Researcher: The target is a HotDog ACOT-type domain-containing protein: MAKSPHDHSELPDPADLGILTTAMPADTNPSGDIFGGWLMSQMDLAAGNIAARVSKGRVATIAVDGMVFLTPVQVGDEVTVYAKLVSVGRTSMKMKVDAYRRPREGEEKTRVTEGIFTFVAIDDMGRPRPVQG

The starting nanobody, numbered sequentially along its chain, is: EVQLVESGGGVVQPGGSLRLSCAASGFTVILYAMSWVRQAPGKGPEWVSSIAALGGTTMYADSVKGRFTISRDNSKNTLYLQMNSLRPEDTALYYCAKDAIPGTVPERSSQGTLVTVSS

Structure prediction before any mutation:
């Protein structure tokens, strides 16, 4: 069937799912809103886990580019973070990271944030190392 | 326009402490890895320390491990270097950099702040 405007099949590949969690009151700022910083930390963790597996070692986040906050996250929302490796340099890895929310009692997932995270593979001394080595 | 302004340098006796600051504008400092680099008189630049984007992961040159601490304050968009147990060989011009690769020396884009350690 051809896709319609209401088709939610455009979610990222389930194999790219890095984190599934629930936004909790402890994740809010003093005004009761979910911290953008909390969401960024979930995105960083999801992408960093994949980068560490790809490079078989320690990684460090070098840059977050193109960060867009599209929709607020509410307390109680299910938050799913997808991370996909989009390029690999000699020491660096770029990840496309997308985060979605679903109301606890609903089925519709809505994209809330996206961004490009760049990681560098590092050794035990914190120095850059080849991803493949 | 990206700008970095260092401060906190000065003259201190061996064993003393200094805290350097690097005020950033034109970009959000937490979104990028940041580094401190130093250049002693008549020598090439030497990487000192880095802090990863978003997190608290920190890295140090062997010559400063255990004595120096890199940190940042996101509310002030400012990077810091706490330098303890200073030695004469720490004498250098210190500058910060918006750096994509920890452990390397990025292109210098700021004036720096001079640290002199002498008795």
């Amino acid at each position: 069937m051809a896709k319609s405007p209401h088709d939610h099949s455009e979610l990222p590949d389930p194999a790219d799912l890095g984190i599934l969690t629930t936004a909790m009151p402890a994740d809010t700022n003093p005004s009761g809103d979910i911290f953008g910083g909390w969401l960024m930390s979930q995105m960083d963790l999801a992408a960093g886990n994949i980068a560490a597996r790809v490079s078989k070692g320690r990684v460090a986040t070098i840059a977050v580019d193109g960060m867009v906050f599209l929709t607020p996250v509410q307390v109680g929302d299910e938050v799913t973070v997808y991370a996909k490796l989009v390029s690999v340099g000699r020491t660096s890895m770029k990840m496309k990271v997308d985060a979605y929310r679903r109301p606890r009692e609903g089925e519709e997932k809505t994209r809330v944030t996206e961004g490009i995270f760049t990681f560098v593979a590092i050794d035990d001394m914190g120095r850059p190392r080849p991803v493949q080595g | 326009e990206v700008q970095l302004v260092e401060s906190g340098g000065g003259v201190v006796q061996p064993g003393g402490s200094l805290r350097l600051s690097c005020a950033a504008s034109g970009f959000t400092v937490i979104l990028y890895a940041m580094s401190w680099v130093r250049q002693a008189p008549g020598k090439g630049p030497e990487w000192v320390s880095s802090i990863a984007a978003l997190g608290g992961t920190t890295m140090y040159a062997d010559s400063v491990k255990g004595r120096f601490t890199i940190s940042r304050d996101n509310s002030k968009n400012t990077l810091y270097l706490q330098m303890n147990s200073l030695r004469p060989e720490d004498t250098a011009l210190y500058y910060c950099a918006k750096d994509a690769i920890p452990g390397t020396v990025p292109e210098r884009s700021s004036q720096g702040t001079l640290v002199t350690v002498s008795s």

Modeller: All structures and outcomes here are computed predictions, with nothing measured in a lab.

Researcher: Does L54S/A100S/P102Y in the binder increase binding, decrease it or leave it unchanged?

Modeller: Predicted binding decreases sharply. Originally, binder Leu54 rests against target Asp44, Val64 and Phe117, Ala100 grazes target Ile62, and Pro102 meets target Val120. The candidate has no reliable placement. Losing leucine's nonpolar bulk may matter, but the substitutions cannot be judged separately.

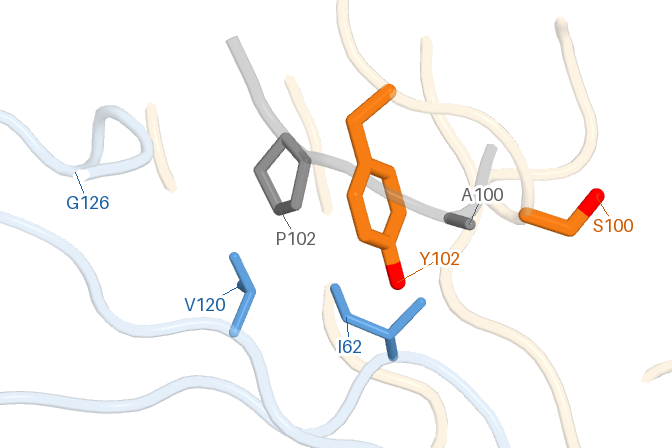
P102Y and A100S overlaid on the earlier pose near target Ile62, Val120 and Gly126, with old side chains gray, new ones orange and target residues blue. In every panel, a dashed line is a polar contact in that particular model; the description keeps to bonds found in a majority of the models.

Researcher: Following A52F, how does the binder compare with the starting design?

Modeller: It is predicted to bind better and becomes the working design. Binder Ala52 only skims target Ala60 and Thr61, whereas phenylalanine settles against Ala60, Ile62 and Ile122. The ring probably covers a hydrophobic strand surface that alanine hardly reaches.

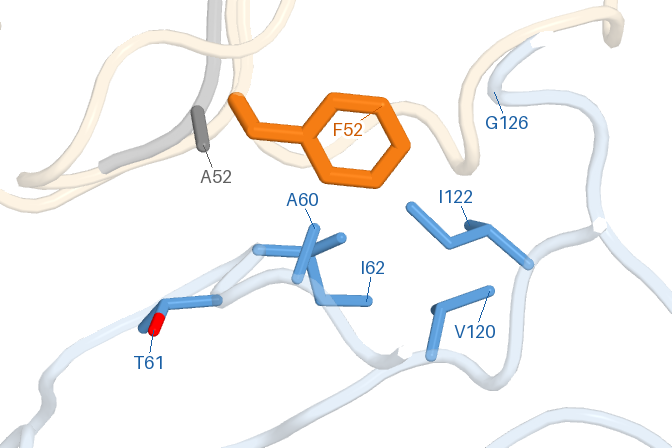
A52F beside target Ala60, Ile62 and Ile122.

Researcher: Does the F52G candidate still hold on as well?

Modeller: No, its predicted hold is far weaker, and its position becomes uncertain. Glycine offers nothing to replace the ring against target Ala60, Ile62 and Ile122, and may also make the binder loop too flexible.

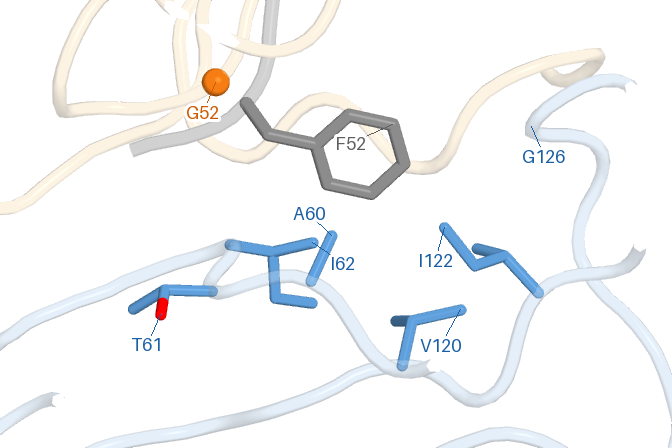
F52G overlaid on the earlier pose near target Ala60, Ile62 and Ile122.

Researcher: What is the effect of L31I/A33V/A53G on binding?

Modeller: Negative, and strongly so in the prediction. Binder Leu31, Ala33 and Ala53 form backbone hydrogen bonds with target Val64, Ile62 and Thr61, respectively. No dependable arrangement emerges afterward. Branching near the backbone or added flexibility could disturb that pairing, though no single substitution is isolated.

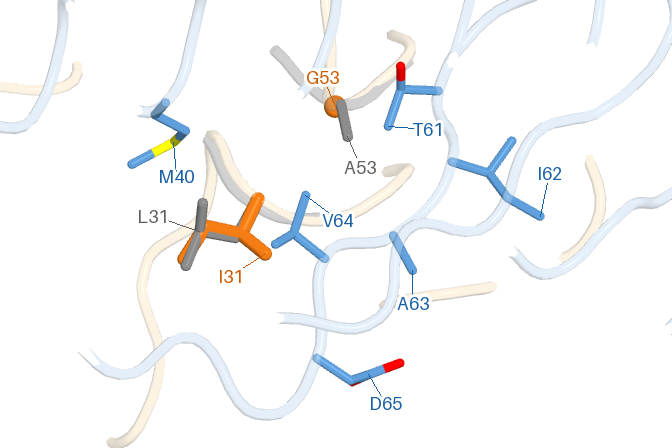
L31I and A53G overlaid on the earlier pose along target Thr61 to Asp65.

Researcher: Does A53L tend to improve or spoil binding?

Modeller: It spoils predicted binding badly, leaving no convincing docking position. Binder Ala53 nestles against target Thr61 and Ile62 while bonding to the Thr61 backbone. Where the chains approach so closely, leucine probably lacks room.

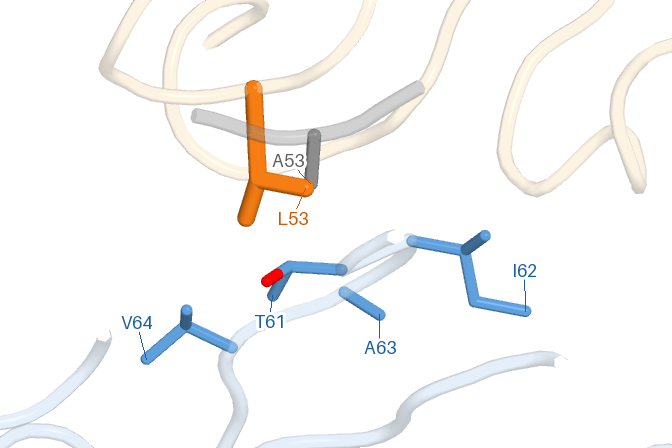
A53L beside target Thr61 and Ile62.

Researcher: Does T57I tighten or loosen the modelled complex?

Modeller: Neither appreciably, so the working design keeps threonine. Binder Thr57 has no consistent target contact, and isoleucine merely brushes target Ala60 and Ile122, apparently too lightly for its hydrophobicity to help.

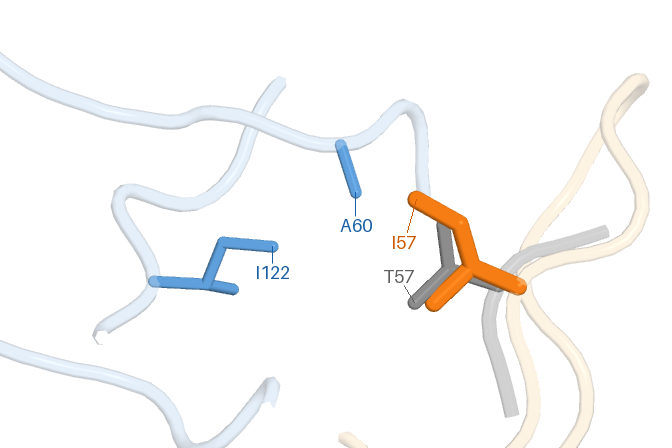
T57I near target Ala60 and Ile122.

Researcher: Is binding increased, decreased or unchanged with L54H?

Modeller: Greatly decreased, the prediction says. Binder Leu54 lies between target helix residues Met40 and Asp44 and strand residues Val64 and Phe117. The histidine candidate cannot be placed reliably. A flat, polar ring seems ill suited to this mostly greasy site, despite the nearby aspartate.

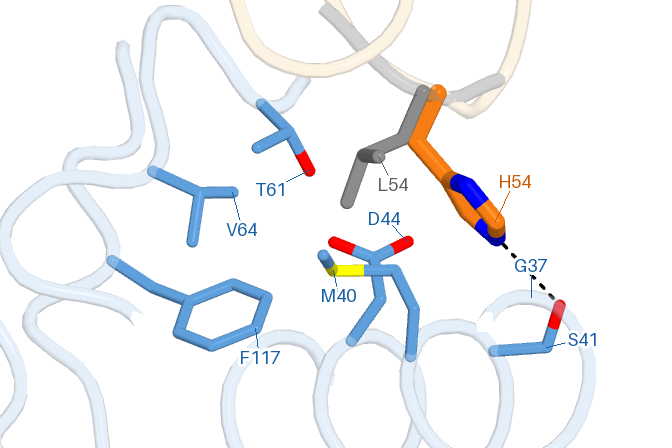
L54H among target Met40, Asp44, Val64 and Phe117.

Researcher: How does A53G alone compare with the working design?

Modeller: It is expected to bind far worse, with no clear binding geometry. Glycine could in principle still hydrogen-bond to target Thr61, so alanine's methyl probably matters for fitting against target Thr61 and Ile62 or for restraining the backbone.

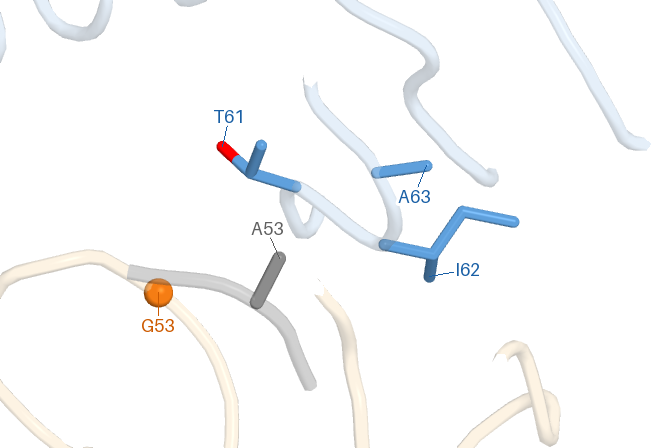
A53G beside target Thr61, Ile62 and Ala63.

Researcher: With I30G, does the binder hold on as well as before?

Modeller: Yes, about as well in the model. Neither isoleucine nor glycine keeps a contact with the target, which likely explains the tolerance. The working design retains Ile30.

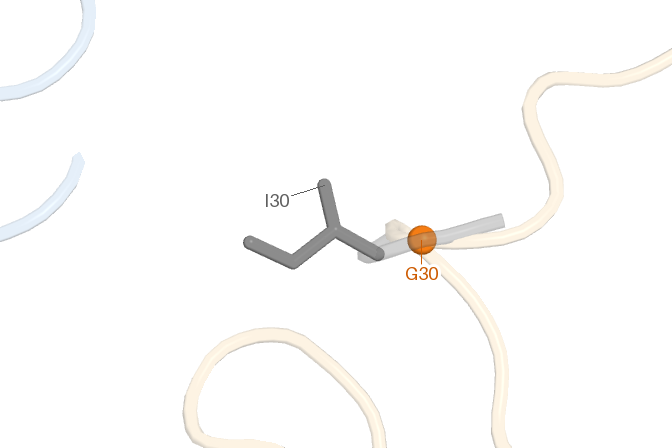
I30G, with no target residue close enough to draw.

Researcher: Briefly, what effect does F52L have on binding?

Modeller: A strongly negative one, as predicted. Phenylalanine's fit against target Ala60, Ile62 and Ile122 gives way to an uncertain placement. Hydrophobicity alone seems insufficient. Since even alanine supports a defined complex, leucine's branched shape may fit poorly where a flat ring fits well.

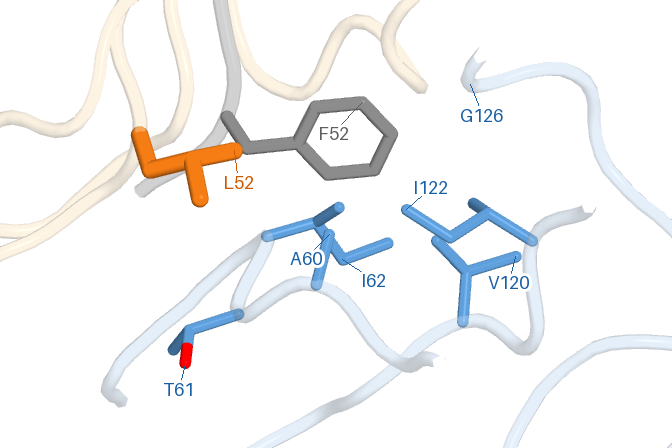
F52L near target Ala60, Ile62 and Ile122.

Researcher: Is Y32G likely to improve binding or spoil it?

Modeller: It spoils predicted binding. Binder Tyr32 leans on target Ala63 and hydrogen-bonds to Asp65, while glycine only grazes target Ile62 and Ala63. Losing both the packing and the polar bond plausibly accounts for the decline.

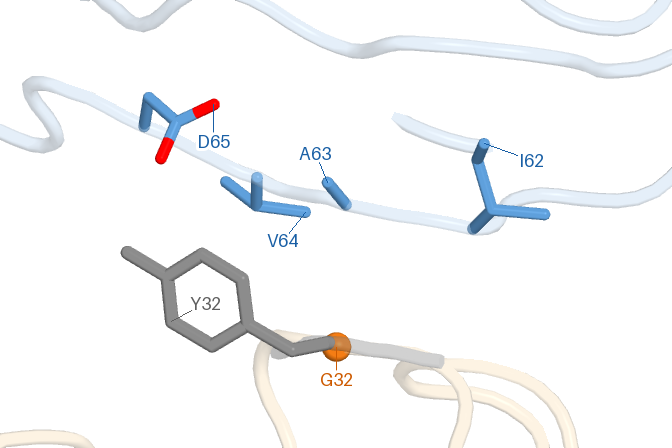
Y32G beside target Ile62, Ala63 and Asp65.

Researcher: In the model, does I101V tighten or loosen the complex?

Modeller: It tightens the modelled complex and joins the working design. Binder Ile101 contacts target Pro128; valine keeps that and adds target Ile62, while binder Pro102 gains target Gly126. The shorter side chain may let the loop sit closer.

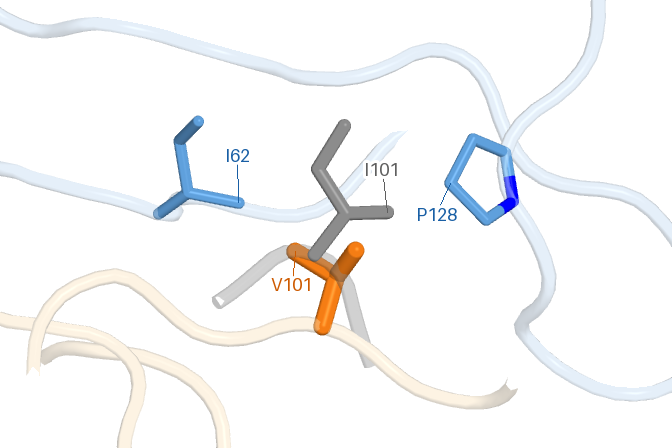
I101V near target Ile62 and Pro128, with the old binder overlaid on the new pose.

Researcher: How would you classify the effect of Y32H/M59W/G103D on binding?

Modeller: Predicted binding increases, and all three enter the working design. Binder Trp59 keeps methionine's contacts with target Met125 and Gly126 and adds Arg58 and Asp124. Binder Asp103 lies against target Arg127, which glycine hardly reached, suggesting charge attraction. Binder His32 gives up tyrosine's bond to target Asp65 and only skims that strand. Elsewhere, binder Phe52 gains target Val120 and binder Ala53 loses target Ile62. No one substitution can take the credit.

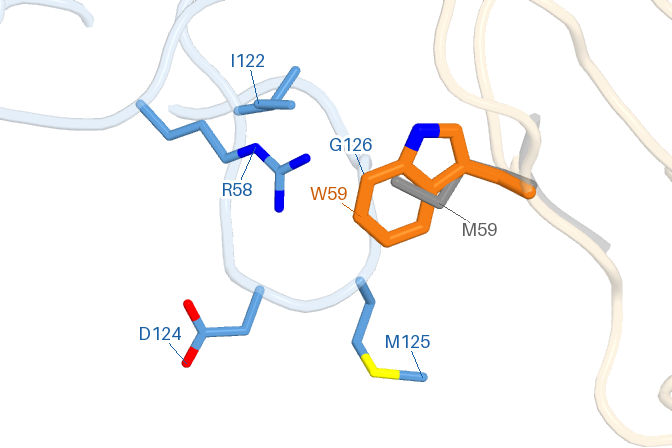
M59W beside target Arg58, Asp124, Met125 and Gly126.

Researcher: After P102G, how does the binder compare with that working design?

Modeller: Its computed binding is far worse. Binder Pro102 sits against target Gly126, but glycine makes no lasting contact. Binder Trp59 also loses target Arg58 and Asp124, and binder Asp103 loses target Arg127. Proline's rigidity may organize this whole side of the interface.

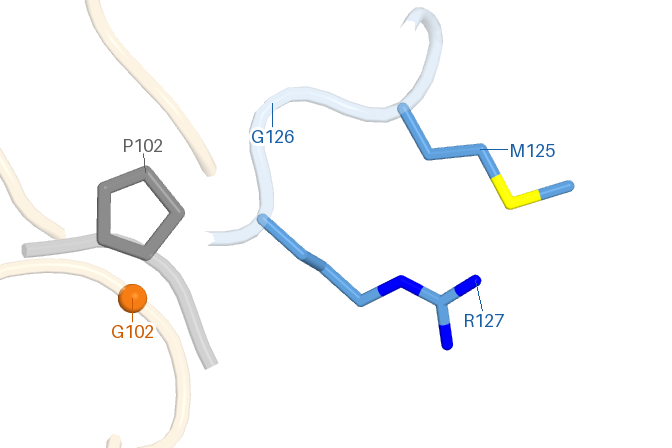
P102G near target Met125, Gly126 and Arg127.

Researcher: Does the F52N candidate keep the same grip?

Modeller: No, the predicted grip is much weaker. Binder Phe52 covers target Ala60 and Val120, whereas asparagine just brushes target Thr61. Binder Trp59 loses target Arg58, Asp124 and Met125, though it gains Ala60, and binder Ala53 regains target Ile62. A polar amide seems a poor match for this nonpolar patch.

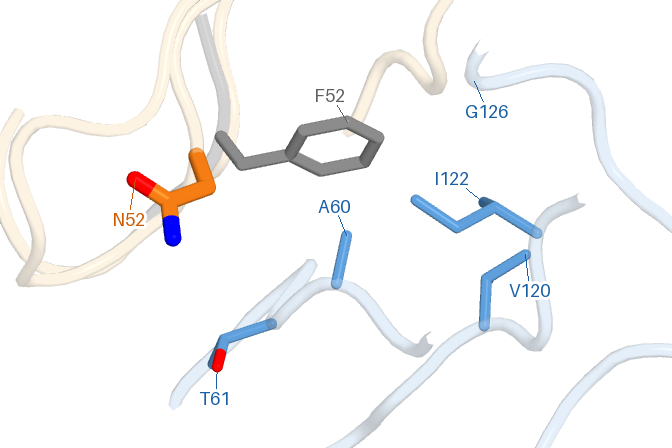
F52N beside target Ala60, Thr61 and Val120.

Researcher: What is W59V's effect on binding?

Modeller: Neutral, by prediction, so Trp59 stays. Valine keeps target Gly126 but drops Arg58, Asp124 and Met125. Meanwhile, binder Leu31 picks up target Met40, and binder Pro102 reaches target Arg127. Either these compensate, or tryptophan's extra contacts contribute little.

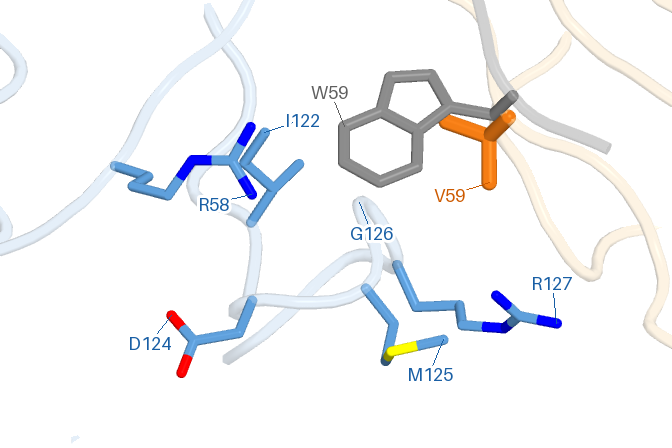
W59V near target Arg58 and Asp124 to Arg127.

Researcher: Would A53Y improve or spoil binding?

Modeller: It is predicted to spoil it severely. Binder Ala53 tucks against target Thr61, bonded backbone to backbone, while tyrosine yields no trustworthy arrangement. As with leucine, crowding is the likely cause.

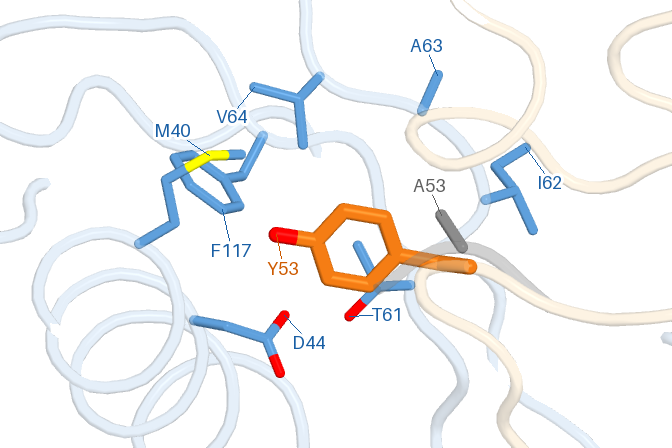
A53Y near target Asp44, Thr61 and Val64.

Researcher: Does A53P/T57M/V101Y make the modelled complex tighter or looser?

Modeller: Much looser in the model. Binder Pro53 contacts target Thr61 and Ile62 but loses alanine's backbone bond, perhaps because proline has no amide hydrogen. Binder Met57 grazes target Arg58, as threonine does, plus Ala60 and Ile122. Binder Tyr101 keeps target Ile62 but loses Pro128. Their individual costs cannot be separated.

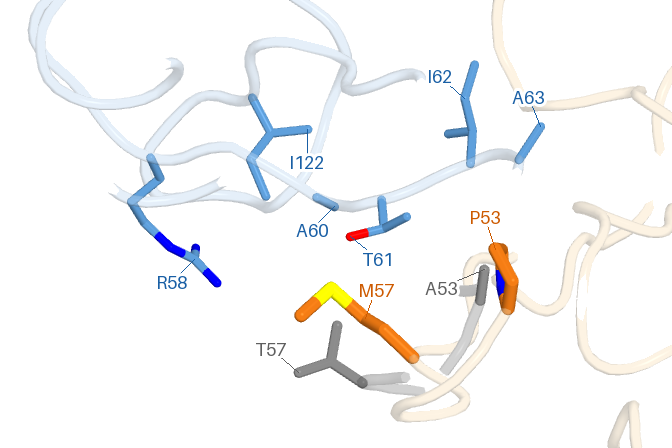
A53P and T57M near target Arg58, Ala60, Thr61 and Ile62.

Researcher: Which design is best overall?

Modeller: The one carrying Y32H/A52F/M59W/I101V/G103D, which has a confidently modelled interface and far better predicted binding than the start: EVQLVESGGGVVQPGGSLRLSCAASGFTVILHAMSWVRQAPGKGPEWVSSIFALGGTTWYADSVKGRFTISRDNSKNTLYLQMNSLRPEDTALYYCAKDAVPDTVPERSSQGTLVTVSS

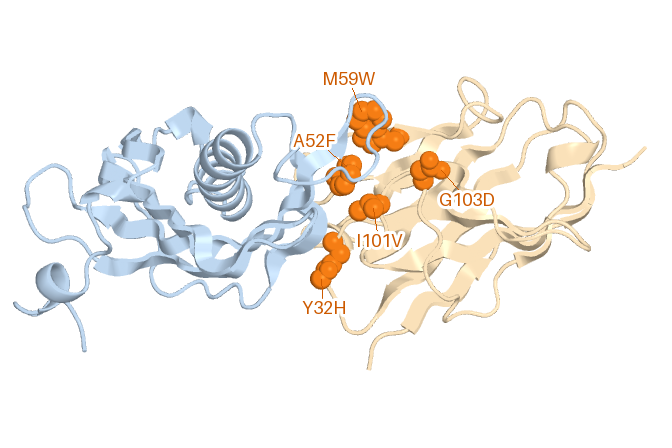
The final complex, with the target pale blue, the binder pale orange and side chains differing from the start as orange spheres.

Researcher: What does this target want from a binder?

Modeller: The predictions favor backbone pairing of binder Leu31, Ala33 and Ala53 with target strand residues Val64, Ile62 and Thr61, flanked by well-fitted nonpolar side chains. That means alanine at binder position 53, phenylalanine at 52 over target Ala60 and Val120, and leucine at 54 against target Asp44, Val64 and Phe117.

Along the target loop from Gly126 to Pro128, they favor the binder's compact Val101 and rigid Pro102. Binder Asp103 and Thr104 also make contact there, though their separate value is untested. Binder positions 30, 57 and 59 tolerate the alternatives tried.

The predictions argue against glycine at binder positions 32, 52, 53 or 102, bulky residues at 53, leucine or asparagine at 52, and histidine at 54.